# Side-chain edits in a nanobody against an Algoriphagus DUF6933 domain-containing protein

Target, the DUF6933 domain-containing protein from Algoriphagus: MSTQIYVSKKLEKLIKNYITPSGSTENTGILGKWNATVFFTSGRKNWLLYNPKTHYSLILENLSAKDLPNIREMIAEELQLQLTVDGIDATQEQVNWLMDEINFLPTDADRSATAHINQLLYIIEFHQHPEYYKSLAELNFDLNDRIFSLDGSSRFTQLTKPKEQMKKILGVYLASSQDKPINPSQLN

Starting nanobody, numbered sequentially rather than by an antibody scheme: QVQLQESGGGLVQAGGSLRLSCAASGSLSNLLGIGWYRQAPGKQRELVAAITFDGYPLYANSVKGRFTISRDNAANTVYLQMNSLKPEDTAVYYCNVKKLSGSGKVESYWGQGTQVTVSS

Predicted structure:
Amino acid sequence: MSTQIYVSKKLEKLIKNYITPSGSTENTGILGKWNATVFFTSGRKNWLLYNPKTHYSLILENLSAKDLPNIREMIAEELQLQLTVDGIDATQEQVNWLMDEINFLPTDADRSATAHINQLLYIIEFHQHPEYYKSLAELNFDLNDRIFSLDGSSRFTQLTKPKEQMKKILGVYLASSQDKPINPSQLN
Amino acid sequence: QVQLQESGGGLVQAGGSLRLSCAASGSLSNLLGIGWYRQAPGKQRELVAAITFDGYPLYANSVKGRFTISRDNAANTVYLQMNSLKPEDTAVYYCNVKKLSGSGKVESYWGQGTQVTVSS
């Protein structure tokens, strides 16, 4: 199982040596793809990851080139932390399965994902103003607690939150995994 | 090529309520948000409230708990319900649309403004 993360051109320039050629990955996990970009606060580089299937987002703060060898582990650790904050009971081992074999790919030019990322960046940038300040840690929670419509309409009856969509998808997956524990020494 | 039509301003006594409306039309692709700014005489224009294209509300601290922003996507209309009005809320209120250009720059479009006057 592999996790495909499509990066913006801005982010691609910063991680050239970590880009997998397009079309070299075959499968995605239950969460599907992510789209990612870089943004700056107070001279620090941060990554924003967005999952179109759930609308869930993830902020990794204060990244530099020295973090890149460990970036895949850092993504999985941050995801596990945010799932815990959102009341989703997943172990680090289960999250490592969900985010297995992370591949960074050039942009897939997904206009819908780009529009949602730009909206999230707008909210983040608004809250960097001293009068309305929120830390990136607070925003990591708040962005997944926001209300949206599943079909993109605020008038539809299917109002939900990114964390609730994540709970729904992971609830099915985690129940299946617990029913059939995998022993790594018995995998061939 | 965004057109904004504001309505709902007027004179109201302190403690009263008003509801502002802003209907947006024209090219609304790449919309970031729609909202309200205000400018009192001798002061700079300040944000009052905005709502993102995805429905996330943003409020100035001075209006939290008194003002509520909402959106009717079918009509591309944003409403500002203003309750418990105070004389310091007296200002010209401007509708604002923010969107991304094709080059990725933020563009702002402004309405003509509607006067809100709160008498003591």

All structures and outcomes described here come from computation, and none from experiment.

## 1. Binder Tyr59

Tryptophan in place of Tyr59, in CDR2, is predicted to diminish binding relative to the starting design. The tyrosine only grazes target Tyr132, and the variant has no reliable modelled pose, so the contacts leave the loss unexplained.

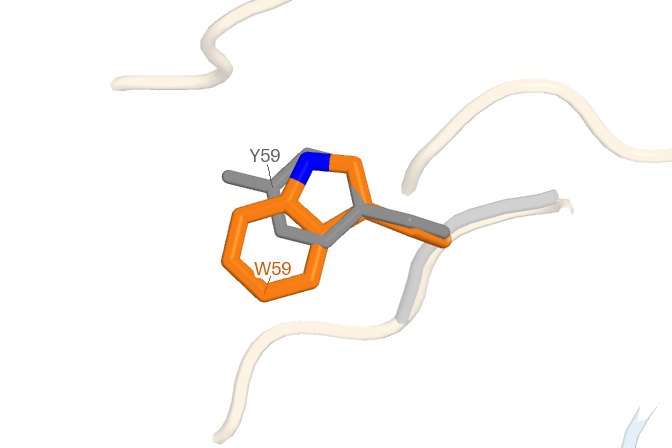
Tryptophan in place of Tyr59, with the old side chain gray and the new one orange; target residues, blue in the close-ups, are too distant to appear here. Here and below, any dashes link polar atoms that lie close in one sampled model; the discussion ignores those that don't recur across predictions.

## 2. Binder Leu32 and Tyr56

Methionine in place of Leu32 (CDR1), with isoleucine in place of Tyr56 (CDR2), is predicted to destabilize the complex. In the starting design, Leu32 rests against target Asn118 and Tyr122, and Tyr56 against target Ile123 and Arg146. Both replacements are hydrophobic but differently shaped. With the new pose uncertain, neither can be singled out.

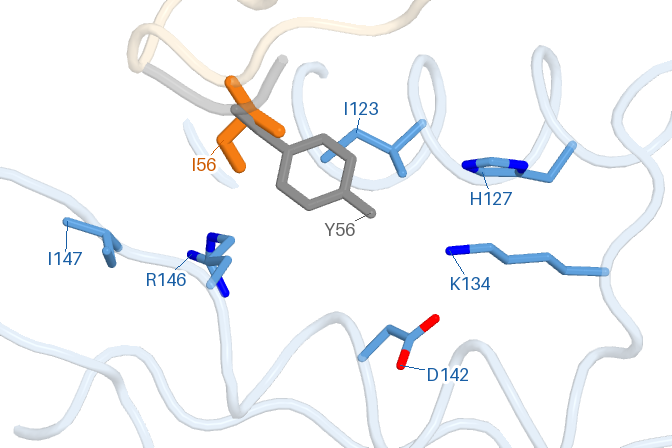
Isoleucine in place of Tyr56, with target Ile123, His127 and Arg146.

## 3. Binder Thr52 and Tyr56

Putting leucine in place of both Thr52 and Tyr56 is predicted to diminish binding. These CDR2 residues share target Ile123, and the threonine also meets target Tyr122. Enlarging one while removing the other's ring may spoil their fit, but no dependable pose emerges to show it.

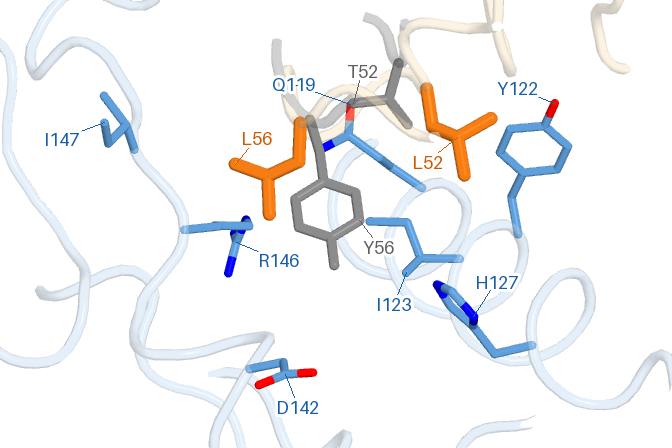
Leucine in place of Thr52 and Tyr56, laid onto the earlier design's pose, with target Tyr122, Ile123 and Arg146.

## 4. Binder Leu32 and Lys98

With phenylalanine in place of Leu32 and tryptophan in place of Lys98 (CDR3), the complex is predicted to be destabilized. Both original residues lie against target Tyr122. Large rings might crowd this spot, although the variant cannot be placed well enough to tell.

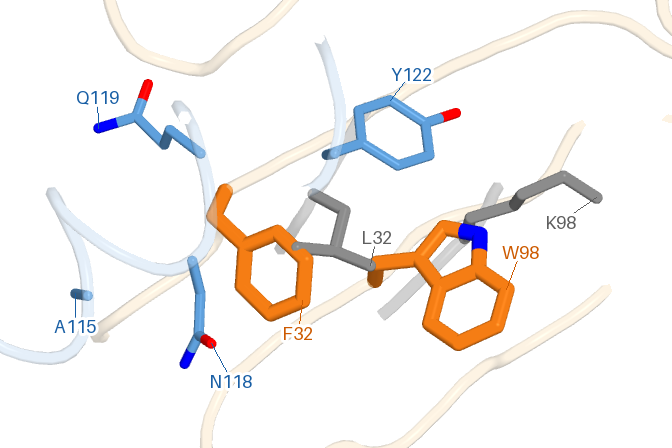
Phenylalanine in place of Leu32 and tryptophan in place of Lys98, with target Asn118 and Tyr122.

## 5. Binder Thr52 and Phe53

Glutamine in place of Thr52, together with histidine in place of Phe53, is predicted to diminish binding sharply. The original CDR2 pair covers target Gln119, Tyr122 and Ile123. The variant again lacks a trustworthy pose, and the starting design stays in the lead.

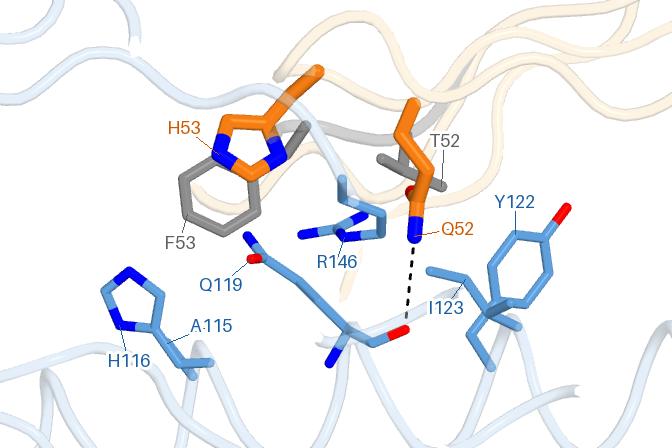
Glutamine in place of Thr52 and histidine in place of Phe53, with target Gln119, Tyr122 and Ile123.

## 6. Binder Phe53

Glutamine in place of Phe53 is predicted to boost binding, making this variant the best design so far. Old and new side chains both lie against target Gln119, so no added partner explains the gain. That polar residue may simply be better suited by a neighbor without a bulky ring.

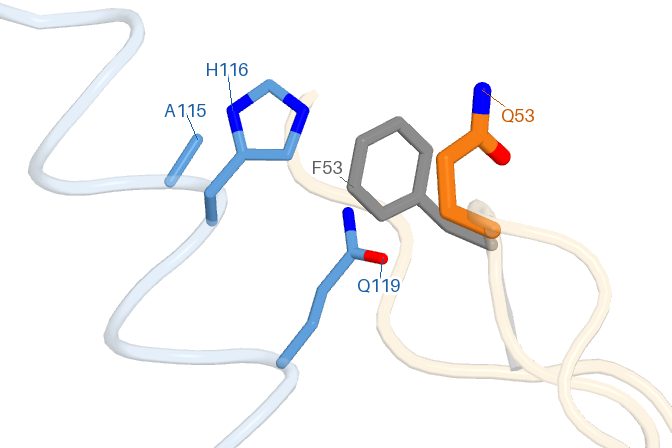
Glutamine in place of Phe53, with target Ala115, His116 and Gln119.

## 7. Binder Tyr56 and Leu100

Threonine in place of Tyr56 and isoleucine in place of Leu100 (CDR3) are together predicted to destabilize the complex, and neither is kept. The short threonine still reaches target Ile123 but misses Arg146. Ile100 only brushes target Asn118, which the leucine pressed against. Binder Leu58 and Lys98 also lose target His127 and Tyr122, respectively.

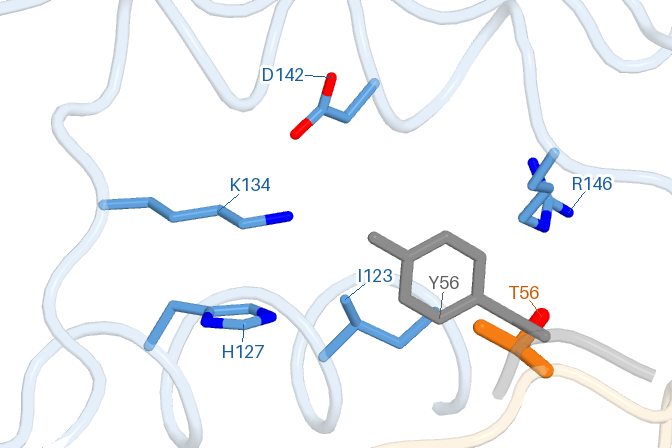
Threonine in place of Tyr56, with target Ile123, His127 and Arg146.

## 8. Binder Leu32 and Leu100

A variant with isoleucine in place of both Leu32 and Leu100 is predicted to stabilize the complex, and both edits are carried forward. Ile32 keeps target Asn118 and Tyr122 and adds Gln119, while Ile100 shifts from target Asn118 to Arg111, Thr114 and Ala115. Binder Ala50 and Tyr37 engage target Tyr122 as Thr52 and Lys98 leave it. Branching nearer the backbone may fit this helical surface better, though the shares of the two edits are unresolved.

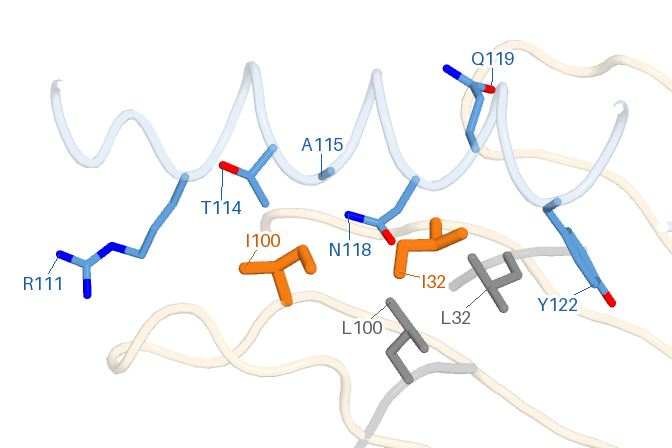
Isoleucine in place of Leu32 and Leu100, with target Arg111, Thr114, Ala115, Asn118, Gln119 and Tyr122.

## 9. Binder Asp54

Asparagine in place of Asp54, in CDR2, is predicted to destabilize the complex severely and is dropped. The aspartate forms a salt bridge with target Arg146 and hydrogen bonds with Gln119. The neutral amide loses the bridge and keeps only the backbone bond to Gln119, while gaining one with target Ser149. Since the two side chains are similar in size, the missing charge is the likely cause.

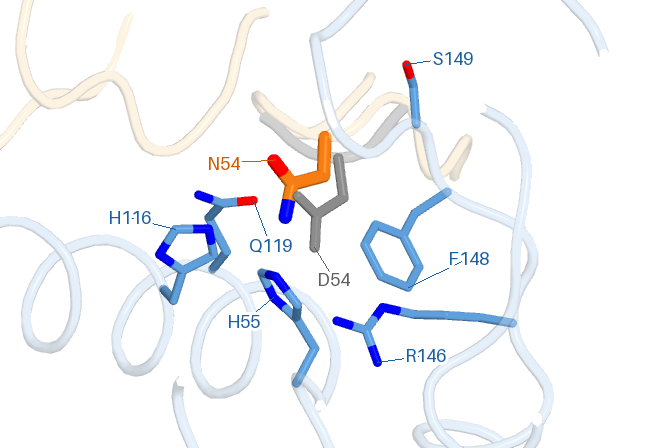
Asparagine in place of Asp54, with target Gln119, Arg146, Phe148 and Ser149.

## 10. Binder Leu31 and Tyr56

Binding is predicted to diminish greatly with valine in place of Leu31 (CDR1) and tryptophan in place of Tyr56. The valine gives up a faint contact with target Ala115. The tryptophan keeps target Ile123 and Arg146 and adds Asp142 and Leu143, but binder Asn30 loses target Arg111, and binder Glu46 nears the like-charged target Glu131. A wider local footprint need not improve the whole interface.

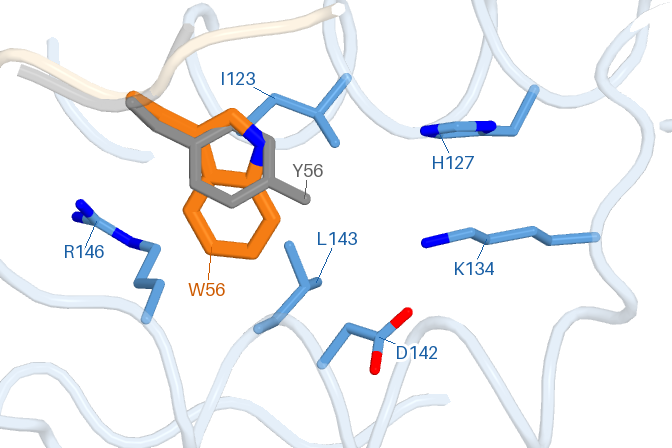
Tryptophan in place of Tyr56, with target Ile123, Asp142, Leu143 and Arg146.

## 11. Binder Tyr56

Phenylalanine in place of Tyr56 is predicted to diminish binding, so the tyrosine stays. The ring still meets target Ile123 and Arg146, but hydrogen bonds vanish elsewhere, from binder Thr52 and Asp54 to target Gln119 and from binder Tyr37 to target Tyr122. The hydroxyl appears to matter, although no direct bond from it to the target explains why.

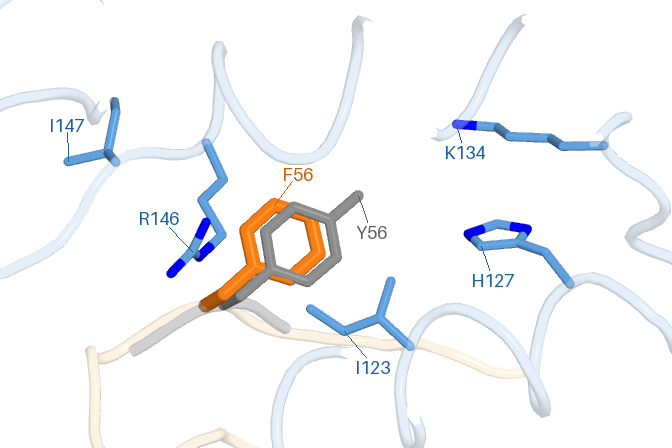
Phenylalanine in place of Tyr56, with target Ile123, His127 and Arg146.

## 12. Binder Gln53

Alanine in place of Gln53 is predicted to boost binding and joins the best design so far. In the preceding best, Gln53 makes a backbone hydrogen bond with target Gln119, whereas alanine simply nestles against it. The hydrogen bonds lost in variant 11 disappear here too, so they seem dispensable. The progression from phenylalanine through glutamine to alanine suggests that a small side chain suits this position.

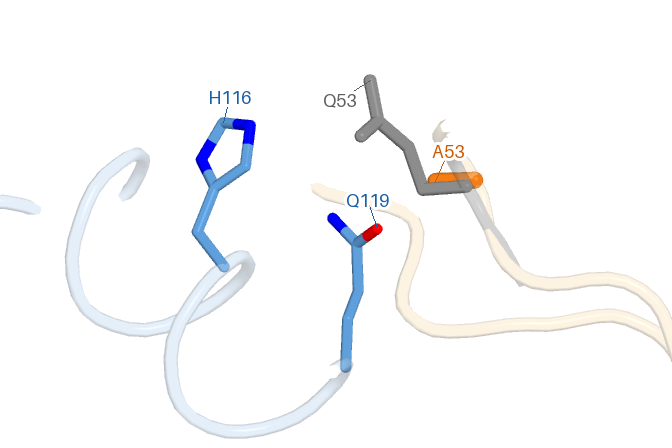
Alanine in place of Gln53, with target His116 and Gln119.

## 13. Binder Leu31 and Gly102

Tyrosine in place of Leu31, combined with glutamine in place of Gly102 (CDR3), is predicted to destabilize the complex markedly. Neither edit is retained. The tyrosine loses the leucine's light contacts with target Ala115 and Gln119. The glycine's backbone hydrogen bond to target Arg111 gives way to a glancing touch, so the added bulk brings no firm contact at either site.

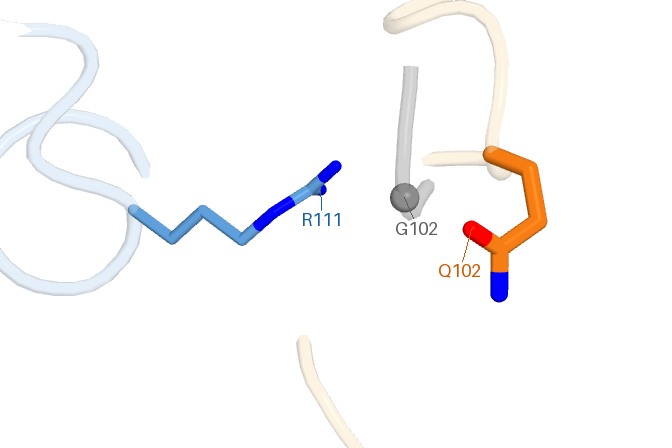
Glutamine in place of Gly102, with target Arg111.

## 14. Binder Ile32

Leucine in place of Ile32, restoring the original residue, is predicted to diminish binding steeply, and the isoleucine remains. Leucine holds target Asn118 and Tyr122 but loses Gln119. Binder Ala50 also parts from target Tyr122, and binder Gly102 loses its bond to target Arg111. This single edit isolates position 32, and because the residues are isomers, it points to shape as the deciding property.

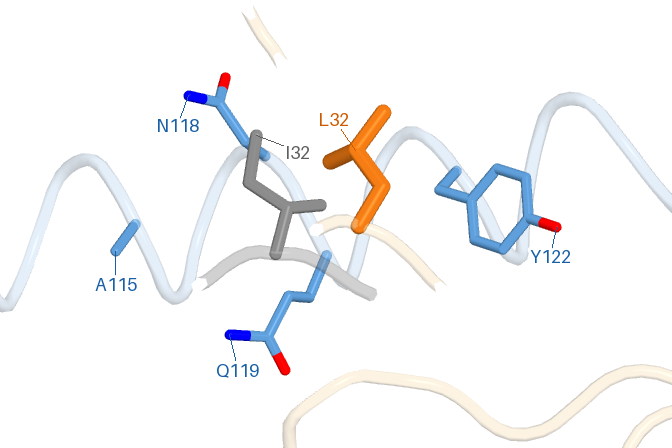
Leucine in place of Ile32, with target Asn118, Gln119 and Tyr122.

## 15. Binder Tyr56 and Ser103

A large destabilization of the complex is predicted for glutamate in place of Tyr56 with tyrosine in place of Ser103 (CDR3). The glutamate gains a salt bridge with target Arg146 but abandons Ile123, and Tyr103 loses the serine's slight contact with target Arg111. A charge pair may be poor compensation for uncovering a hydrophobic residue, though either edit could contribute.

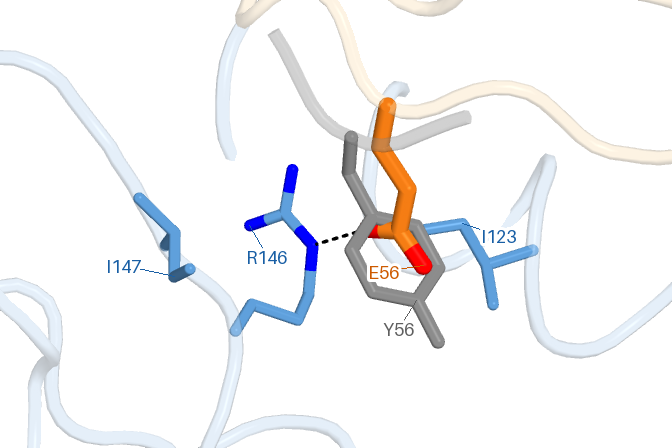
Glutamate in place of Tyr56, with target Ile123, Arg146 and Ile147.

## 16. Binder Asn30 and Gly102

Serine in place of Asn30 (CDR1) and threonine in place of Gly102 are predicted to leave binding essentially unchanged, and are not adopted. Ser30 forms a hydrogen bond with target Arg111, where the asparagine only made contact, while Thr102 loses the glycine's backbone bond to the same arginine. The two effects may cancel.

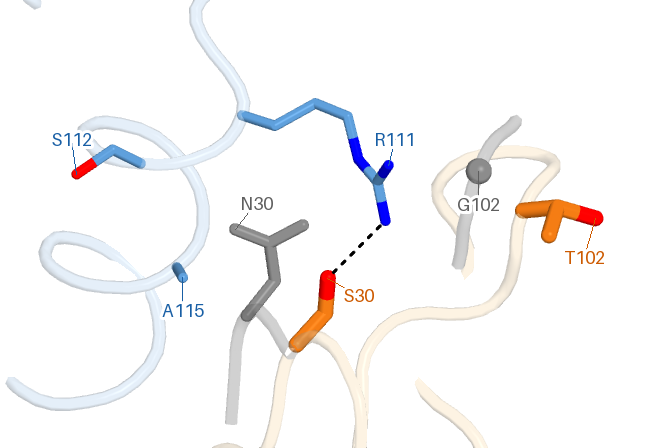
Serine in place of Asn30 and threonine in place of Gly102, with target Arg111, Ser112 and Ala115.

## 17. Binder Asn30 and Gly55

Aspartate in place of Asn30, with asparagine in place of Gly55 (CDR2), is predicted to stabilize the complex, and both edits are kept. Asp30 turns a simple contact with target Arg111 into a salt bridge, and the backbone of binder Ser101 also bonds to that arginine, while binder Asp54 loses target Phe148. Position 55 has no lasting target contact before or after. The charge pair is the more evident explanation, but an effect of Asn55 on its loop cannot be excluded.

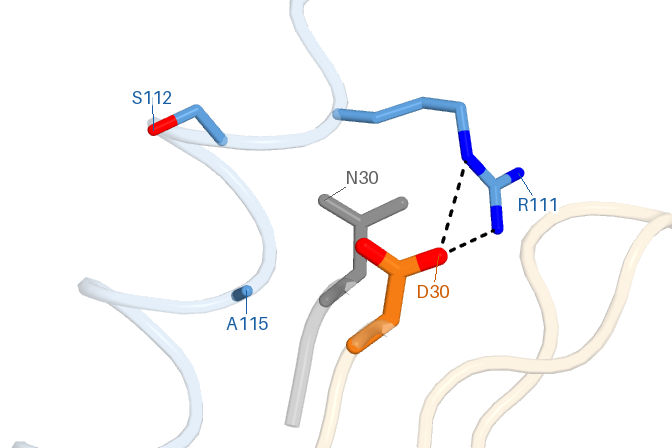
Aspartate in place of Asn30, with target Arg111, Ser112 and Ala115.

## The resulting design and what the target favors

Variant 17 is the best overall. It differs from the start at Asp30, Ile32, Ala53, Asn55 and Ile100, has a confidently modelled interface, and is predicted to bind far better.

Final nanobody: QVQLQESGGGLVQAGGSLRLSCAASGSLSDLIGIGWYRQAPGKQRELVAAITADNYPLYANSVKGRFTISRDNAANTVYLQMNSLKPEDTAVYYCNVKKISGSGKVESYWGQGTQVTVSS

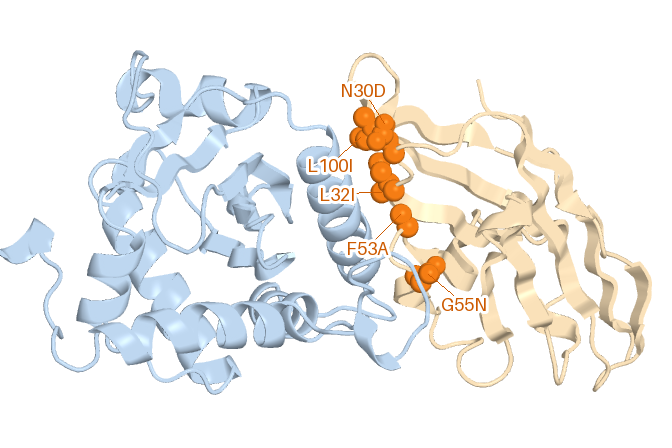
The final complex, with the target pale blue, the binder pale orange and the side chains that differ from the start as orange spheres.

The predictions favor close-fitting side chains along the target's helical surface from Arg111 to Phe126. Binder position 32 suits isoleucine, set against target Asn118, Gln119 and Tyr122, and position 53 suits a small alanine beside Gln119. Binder Ile100 covers target Thr114, Ala115 and Asn118, although its own benefit is never isolated. Binder Leu47, Ala50, Thr52, Leu58 and Lys98 complete the packing over target Tyr122, Ile123 and Phe126.

Near the target's arginines, the predictions favor aspartate at binder position 30, facing Arg111 and supported by a CDR3 backbone bond, and aspartate at 54, although its earlier salt bridge to Arg146 is not evident in the final model. Position 56 is best served by tyrosine spanning target Ile123 and Arg146. Every variant replacing it fares worse, though only phenylalanine is tried alone.

The predictions argue against neutralizing binder Asp54, returning to leucine at 32, a bulky ring at 53 and tryptophan at 59. Variants that alter Leu31 or put rings at 32, 98 or 103 also lose ground, always alongside a second edit. On this surface, a well-fitted side chain appears to count for more than a larger one.